# Mutating a nanobody against ketohydroxyglutarate aldolase

A phenylalanine on a loop of the target was the landmark of this site, with side chains from the starting nanobody's framework and all three of its CDRs gathered around it. The target was a ketohydroxyglutarate aldolase from Bacteroidota, or possibly one domain of it. All structures and outcomes described here were computed, and none was measured.

Target sequence: MKSIVITISETYLGSLRTVADELSQEGLMITNLFEFGVITGCAEDDVLEKLREHKEVLSLTEESQATIPPPDSPVQ

Starting nanobody: EVQLLESGGGLVQPGGSLRLSCAASGFTIYDYAMSWVRQAPGKGPEWVSGILIRFNNTYYARSVEGRFTISRDNSKNTLYLQMNSLRAEDTAVYYCAKEASLLNPDDEDGRGHRGQGTLVTVSS

The two are predicted to dock like this:
């Protein structure tokens, strides 16, 4: 499960709620939907690839919060 | 209790620059999407720029892209709009807005909050 930001193509801003519903059906867990064409939420890795294939999705950005190695500061 | 106070507007010649400020209180801008919206005389509101502070994502209307820069100072809980290469068509009252999520609106109409605005006049 990764936190992501999806930017919706300008062409589809008039149907933003419909686009959000479609992405939710793919497995996106939406947390926020903003009128200027931004959707925030989280999804599993396999869902991310499906989301990127939608023509309505201009870009998809992942937040760097993976459970991988700690930052260079912590001693483990 | 959300309050937004815009400042920095004024009269400027075409080609000039202005920097608008928006001091926010009652909430931490880091947790929200913030935007600038402008309204020219006799026209409806026009979205200008937006920012998702947590994700460091910025967005611009095509009419201002390349000329305007949205930014913020989290320690001052303040949003900025740097406006360069100003044109007469940029003349408007500029509002800072806390964007409400369409899924969970924070106020009665599902709309975000905006301040009283600051007037920018671009005229020779």
């Amino acid at each position: 499960m990764k936190s992501i930001v999806i930017t919706i193509s300008e062409t589809y801003l008039g149907s933003l709620r419909t686009v959000a519903d479609e992405l939710s059906q793919e497995g996106l867990m939406i947390t926020n939907l903003f009128e200027f064409g931004v959707i925030t939420g989280c999804a599993e890795d396999d869902v991310l690839e499906k989301l990127r294939e939608h023509k309505e999705v201009l870009s998809l950005t992942e937040e760097s919060q993976a459970t991988i190695p700690p930052p260079d500061s912590p001693v483990q | 209790e959300v309050q937004l106070l815009e400042s920095g507007g004024g009269l400027v010649q075409p080609g000039g620059s202005l920097r608008l400020s928006c001091a926010a209180s009652g909430f931490t801008i880091y947790d929200y999407a913030m935007s600038w919206v402008r309204q020219a005389p006799g026209k409806g509101p026009e979205w200008v720029s937006g920012i998702l502070i947590r994700f460091n994502n910025t967005y611009y209307a095509r009419s201002v892209e390349g000329r305007f820069t949205i930014s913020r100072d989290n320690s001052k809980n303040t949003l900025y709009l740097q406006m360069n290469s100003l044109r007469a068509e940029d003349t408007a009252v500029y509002y800072c807005a806390k964007e409400a999520s369409l899924l969970n609106p924070d106020d009665e109409d599902g709309r975000g909050h905006r301040g009283q605005g600051t007037l920018v006049t671009v005229s020779s």

Residues are numbered sequentially along each chain, without an antibody numbering scheme. The landmark, target Phe36, touched binder Ala33, Trp47, Tyr59 and Glu99. The binder's CDR2 lay against target strand residues Val5, Thr7, Phe34 and Val38, while CDR3 met Ile30, Asn32 and Leu33. Each mutant was made from the best binder so far, the incumbent, and compared with it.

## Asn57→Leu

Introducing Asn57→Leu brought an improvement in predicted binding. In CDR2, the asparagine had only grazed target Val5 and Thr61, whereas leucine packed against both. The pose shifted, and binder Leu52 traded target Phe34 for Phe36. A nonpolar side chain probably suited the methyl groups of valine and threonine better than an amide did. This mutant became the incumbent.

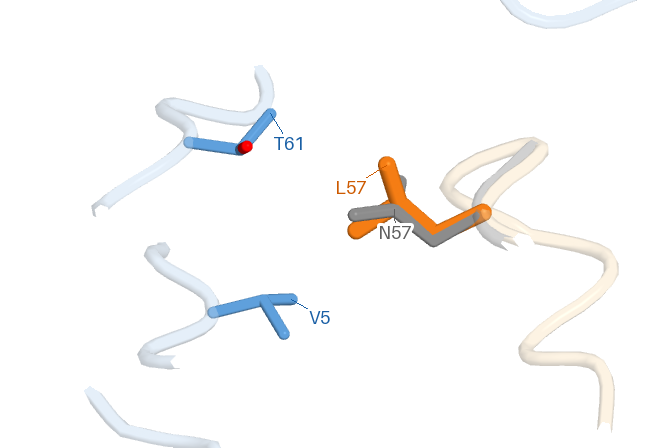
Asn57→Leu near target Val5 and Thr61, with the old binder laid onto the new pose, the old side chain gray, the new one orange and target residues blue. In every panel, a dashed line is a polar contact in that particular model; the discussion ignores those that don't recur across predictions.

## Leu52→Ile

Versus the incumbent, Leu52→Ile was predicted to bind better. This CDR2 leucine had touched target Val5, Phe36 and Val38, while isoleucine rested on Phe34 and Val38. Nearby, binder Phe55 gained contact with target Ser3, Ile4 and Glu62, although binder Ser101 lost its hydrogen bond to the backbone of target Leu33. Moving the side chain's branch closer to the backbone may have seated CDR2 more snugly. The mutation was carried forward alongside Leu57.

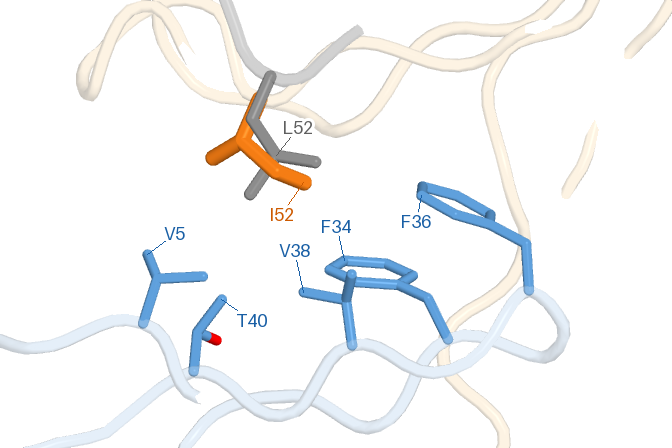
Leu52→Ile with target Val5, Phe34, Phe36, Val38 and Thr40.

## Phe55→Tyr

For Phe55→Tyr, the predicted consequence was much worse binding. The CDR2 phenylalanine had spread across target Ser3, Ile4, Val5, Thr61, Glu62 and Glu63. Tyrosine kept only Val5 and Glu63, forming a hydrogen bond to the latter, and binder Arg54 lost its salt bridge to that same glutamate. Binder Glu99 also came close to the like charge of target Glu35. The new hydrogen bond apparently could not repay these costs, and Phe55 stayed.

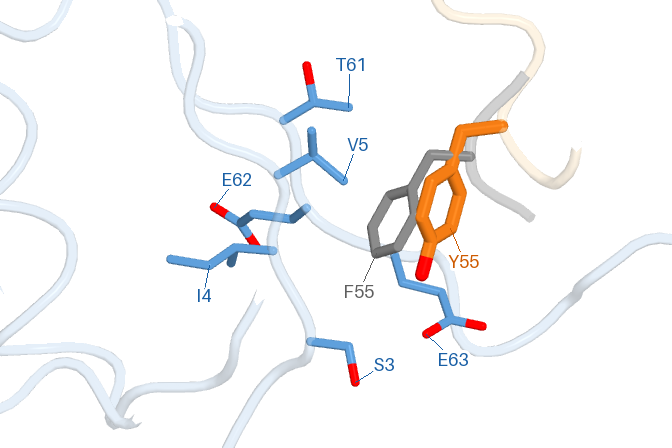
Phe55→Tyr with target Ser3, Ile4, Val5, Thr61, Glu62 and Glu63.

## Tyr59→Leu

When Tyr59→Leu was introduced into the incumbent, modelled binding declined sharply. Tyrosine at this CDR2 position had hydrogen-bonded to target Thr7 and lain against Thr7, Phe36 and Val38. Leucine lost the bond and the Val38 contact. The pose shifted, with binder Leu57 moving from target Val5 to Val38 and binder Phe55 leaving target Ser3 and Glu62. Hydrophobicity alone seemed a poor substitute for tyrosine's reach and hydroxyl.

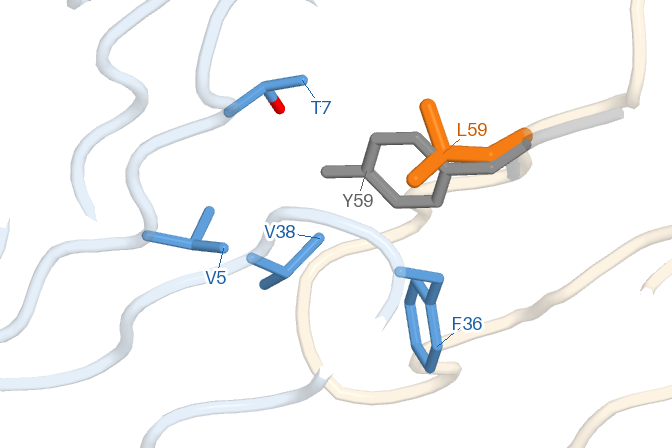
Tyr59→Leu with target Val5, Thr7, Phe36 and Val38.

## Ser101→Asp

Against the target, Ser101→Asp was predicted to perform far worse than the incumbent. The CDR3 serine had touched and hydrogen-bonded to target Asn32. Aspartate did the same, adding contact with Phe34 and a bond to the Leu33 backbone. Yet the pose moved, breaking the salt bridge from binder Arg54 to target Glu63 and drawing binder Phe55 off target Ser3 and Ile4. A charge may have been costly to bury here, and the local gains came with losses in another loop.

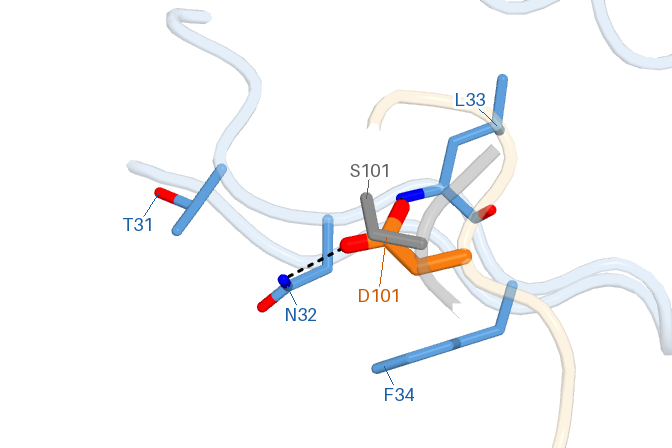
Ser101→Asp with target Thr31, Asn32, Leu33 and Phe34.

## Leu57→His

Leu57→His yielded a binder expected to grip the target far less firmly than the incumbent. Leucine had covered target Val5 and Thr61 from CDR2, but the histidine mutant could not be placed reliably, so its contacts were unknown. A rigid, polar ring plausibly fitted this small nonpolar patch poorly. Leu57 was retained.

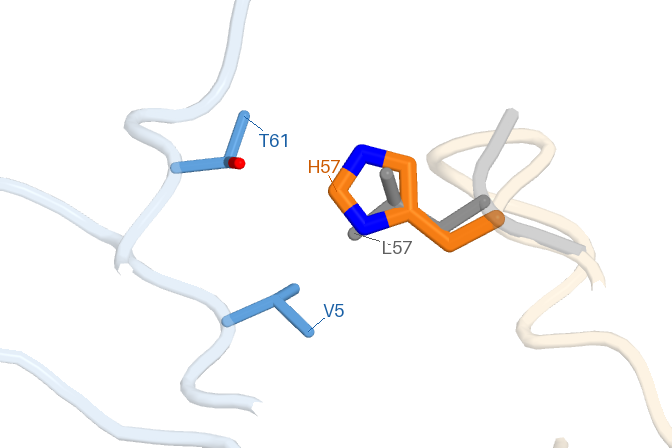
Leu57→His with target Val5 and Thr61.

## Leu103→Tyr

Introducing Leu103→Tyr produced essentially no shift in predicted binding. The CDR3 leucine had rested on target Ile30, Asn32 and Leu33. Tyrosine gave up Leu33, while binder Ser101 regained its hydrogen bond to that residue's backbone. The position seemed to have room for a ring without profiting from one, and the incumbent stood.

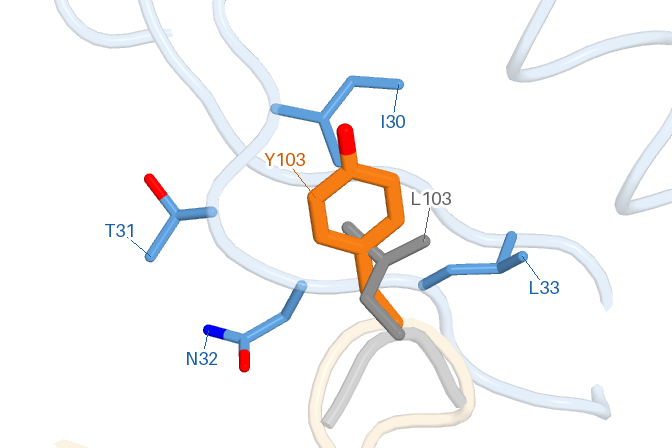
Leu103→Tyr with target Ile30, Thr31, Asn32 and Leu33.

## Tyr59→Ser

Versus the incumbent, Tyr59→Ser was computed to bind far worse. No dependable model of the complex emerged to show what became of tyrosine's contacts with target Thr7, Phe36 and Val38. Serine also carries a hydroxyl, but it was presumably too short to put that group in the same place or to replace the ring's packing.

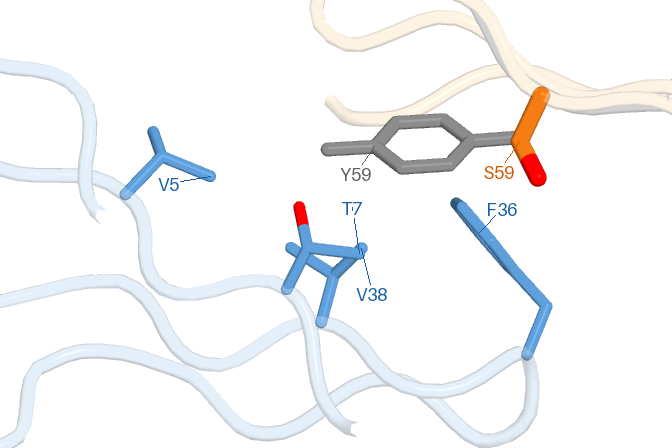
Tyr59→Ser, laid onto the earlier design's pose, with target Val5, Thr7, Phe36 and Val38.

## Ser101→Tyr

With Ser101→Tyr, predicted binding worsened greatly. Tyrosine still touched target Asn32 and also reached Phe34, as did the neighbouring binder Leu102, but serine's hydrogen bond to Asn32 was gone. Extra packing apparently did not make up for the lost polar partner, and the ring's bulk may have added to the cost.

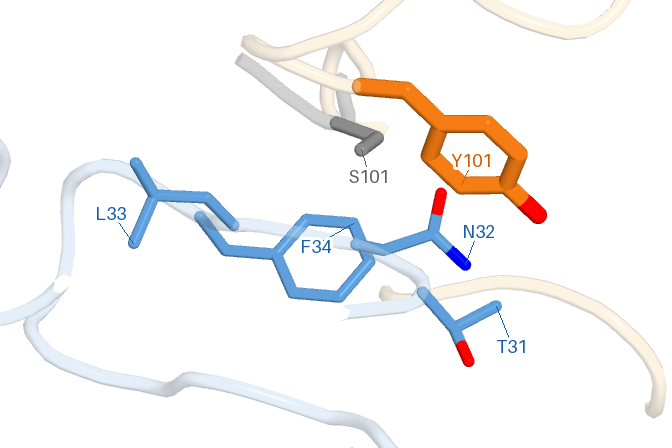
Ser101→Tyr with target Thr31, Asn32, Leu33 and Phe34.

## Ser101→Gln

When Ser101→Gln was introduced, modelled binding held about steady. Glutamine preserved the hydrogen bond and packing with target Asn32, and both it and binder Leu102 picked up target Phe34. In exchange, binder Glu99 left Phe34 and binder Leu103 left target Ile30. A neutral, flexible amide seemed able to do serine's job, but without a gain, Ser101 stayed.

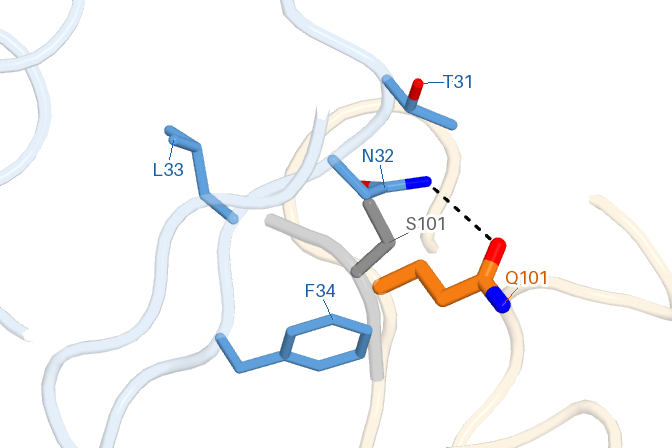
Ser101→Gln with target Thr31, Asn32, Leu33 and Phe34.

## Ser101→Ala

Against the target, the Ser101→Ala mutant performed far worse than the incumbent in the predictions. Alanine remained against target Asn32 but had no hydroxyl with which to bond to it. Target Phe34 also lost binder Ile52 and gained binder Leu102. Since alanine added no bulk, this result pointed more directly to the value of the hydrogen bond.

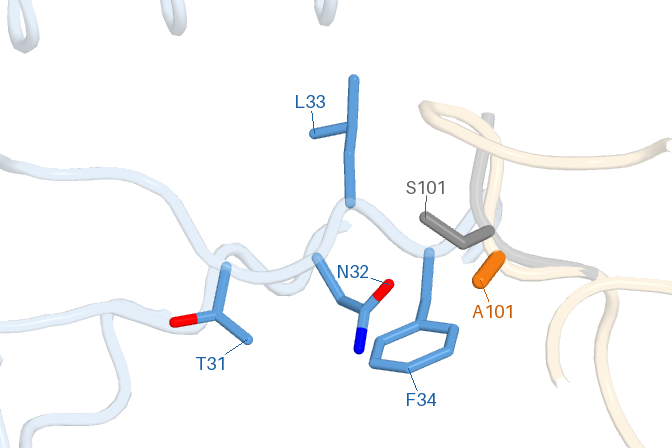
Ser101→Ala with target Thr31, Asn32, Leu33 and Phe34.

## Ser101→Asn

Ser101→Asn yielded a binder predicted to hold the target less firmly than the incumbent. Asparagine kept serine's interactions with target Asn32 and added hydrogen bonds to the backbone of Thr31 and Leu33, so the contacts did not explain the decline. Across the mutants at this position, a bond to Asn32 appeared necessary but not sufficient.

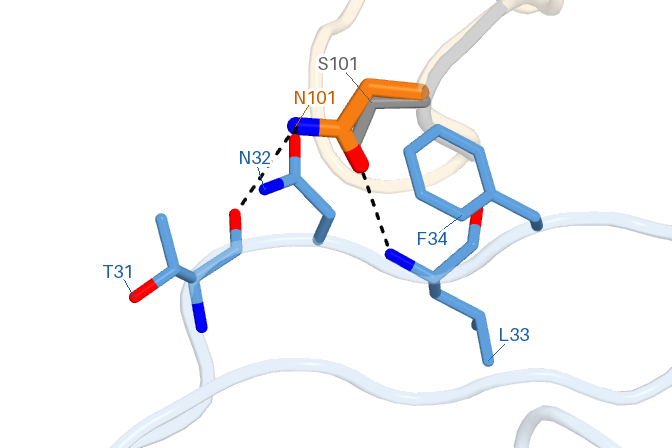
Ser101→Asn with target Thr31, Asn32, Leu33 and Phe34.

## Ala33→Leu

Introducing Ala33→Leu into the binder's CDR1 caused a steep decline in predicted binding. Alanine had nestled against both target Phe34 and Phe36, whereas leucine touched only Phe34. Binder Ile52 moved from target Phe34 and Val38 to Val5, and binder Tyr59 lost target Phe36. The larger side chain probably crowded a spot that a methyl group had already filled.

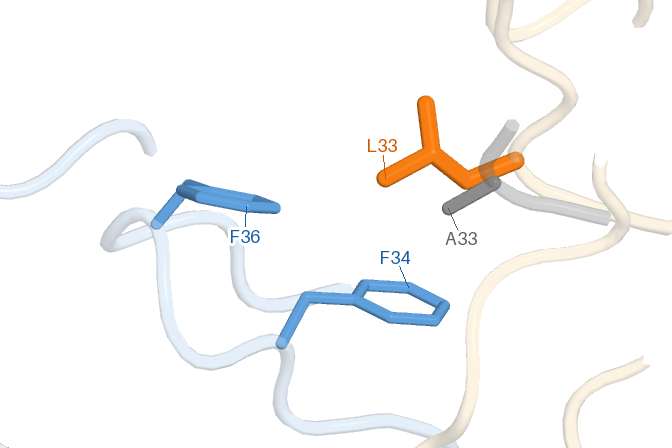
Ala33→Leu with target Phe34 and Phe36.

## Glu99→Tyr

Versus the incumbent, Glu99→Tyr was expected to bind much worse. Both side chains at this CDR3 position lay against target Phe34 and Phe36, so the ring found no new partner. The pose shifted, separating binder Phe55 from target Glu62 and costing binder Ser101 its packing against target Asn32. Even beside two aromatic residues, another ring may have been too bulky to fit.

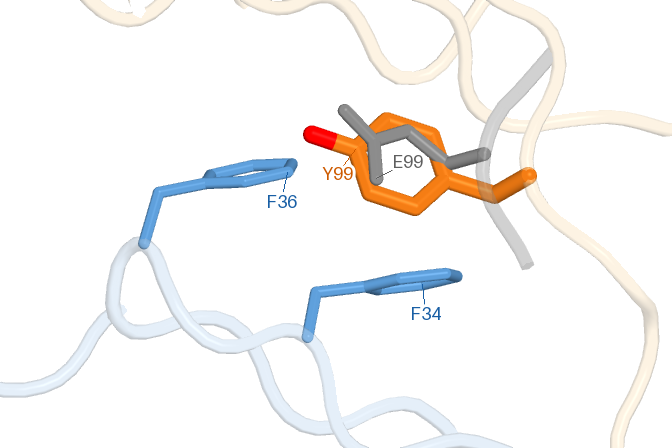
Glu99→Tyr with target Phe34 and Phe36, the old binder laid onto the new pose.

## Tyr59→Val

For Tyr59→Val, the computed consequence was a large loss of binding. Valine kept target Phe36 but lost Val38 and all of tyrosine's interactions with Thr7. Binder Leu57 left target Val5 and Thr61 for Val38, and binder Phe55 exchanged target Glu62 for Thr40. As with leucine here, shortening the side chain rearranged its neighbours' contacts, suggesting that tyrosine helped to position CDR2.

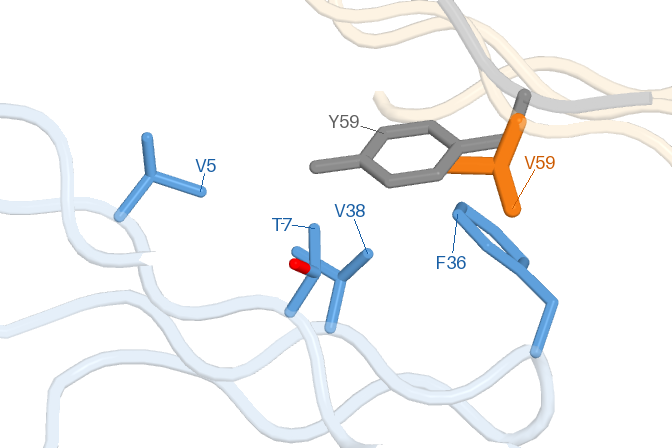
Tyr59→Val with target Val5, Thr7, Phe36 and Val38.

## Gly50→Phe

When Gly50→Phe was introduced, predicted binding fell steeply. This CDR2 glycine had made no consistent contact with the target, and the mutant gave no trustworthy pose. A phenyl ring may have clashed at the interface or distorted the nanobody itself. A position without contacts does not necessarily have room to spare.

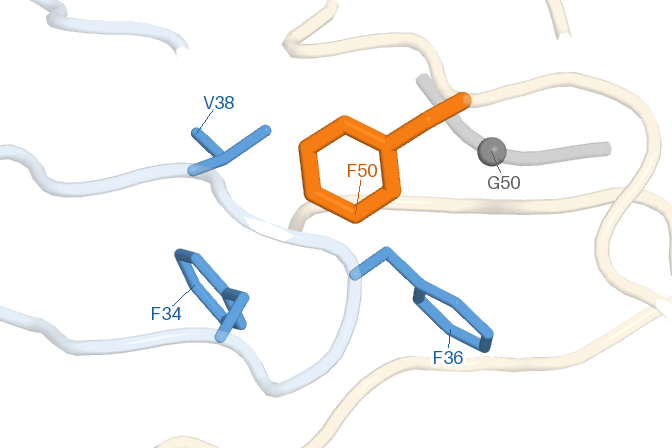
Gly50→Phe with target Phe34, Phe36 and Val38.

## Ala100→Leu

Against the target, Ala100→Leu was modelled as performing worse than the incumbent. Like alanine at this CDR3 position, leucine merely brushed target Leu33 and Phe34. Next door, binder Ser101 lost its hydrogen bond to target Asn32 and formed one to the Leu33 backbone. The added bulk bought no packing and may have done harm by redirecting the serine.

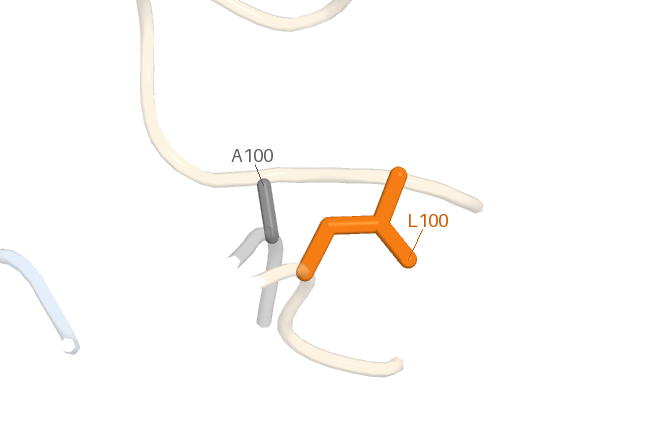
Ala100→Leu, with no target residue near enough to be drawn.

## Leu103→Ile

Leu103→Ile yielded a binder predicted to grip the target more firmly than the incumbent. Isoleucine touched the same target residues as leucine: Ile30, Asn32 and Leu33. Binder Ser101 recovered its bond to the Leu33 backbone while keeping Asn32, and binder Leu102 lost contact with target Glu35. That bond had also returned with tyrosine at position 103, without benefit, so it was unlikely to be the whole explanation. Isoleucine may have helped by allowing it while still covering Leu33. The mutation was kept.

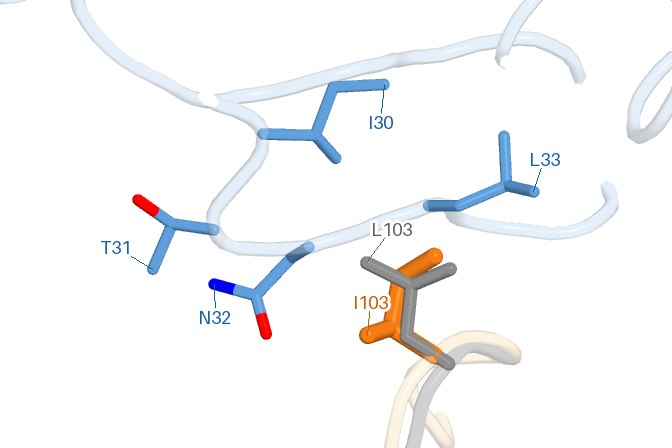
Leu103→Ile with target Ile30, Thr31, Asn32 and Leu33.

## Leu52→Ile + Asn57→Leu + Leu103→Ile

The best design overall carried Leu52→Ile + Asn57→Leu + Leu103→Ile. It was predicted to bind far better than the starting nanobody, and its interface was modelled with confidence.

Final nanobody: EVQLLESGGGLVQPGGSLRLSCAASGFTIYDYAMSWVRQAPGKGPEWVSGIIIRFNLTYYARSVEGRFTISRDNSKNTLYLQMNSLRAEDTAVYYCAKEASLINPDDEDGRGHRGQGTLVTVSS

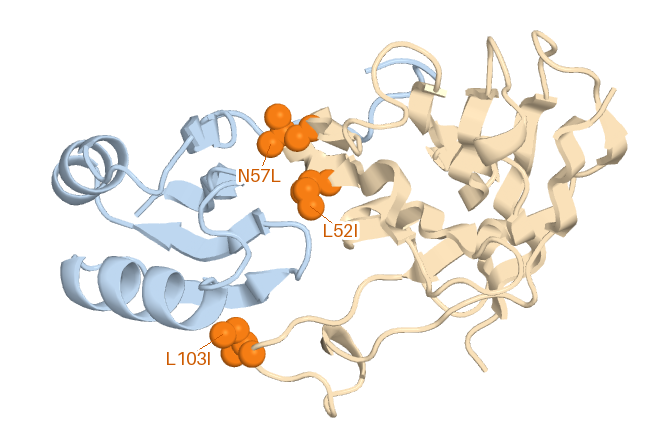
The whole final complex, with the target pale blue, the binder pale orange and side chains that differ from the start as orange spheres.

## What this target wants from a binder

Around target Phe34, Phe36 and Val38, the predictions favored a close fit: a small alanine at binder position 33, isoleucine at 52, and tyrosine at 59, which also hydrogen-bonded to target Thr7. Elsewhere in CDR2 they favored nonpolar side chains, with binder Leu57 on target Val5 and Thr61, and binder Phe55 reaching from target Ser3 to Glu63.

In CDR3, they favored a neutral hydrogen-bonding partner for target Asn32 at binder position 101, where serine and glutamine served about equally and asparagine less well. Isoleucine was the preferred residue at 103, over target Ile30 and Leu33. The modelled interface also included binder Trp47 against target Phe36, salt bridges from binder Arg54 and Arg62 to target Glu63 and Glu10 respectively, and hydrogen bonds from the backbone of binder Leu102 to target Arg17 and Leu33, though none of these binder positions was mutated.

The predictions argued against added bulk at binder positions 33, 50, 99 and 100, smaller side chains at 59, polar rings at 55 and 57, and alanine, tyrosine or aspartate at 101. An extra hydrogen bond was no guarantee of improvement. What they favored most consistently was an aliphatic side chain of about the size already present, shaped to fit the target's nonpolar patches.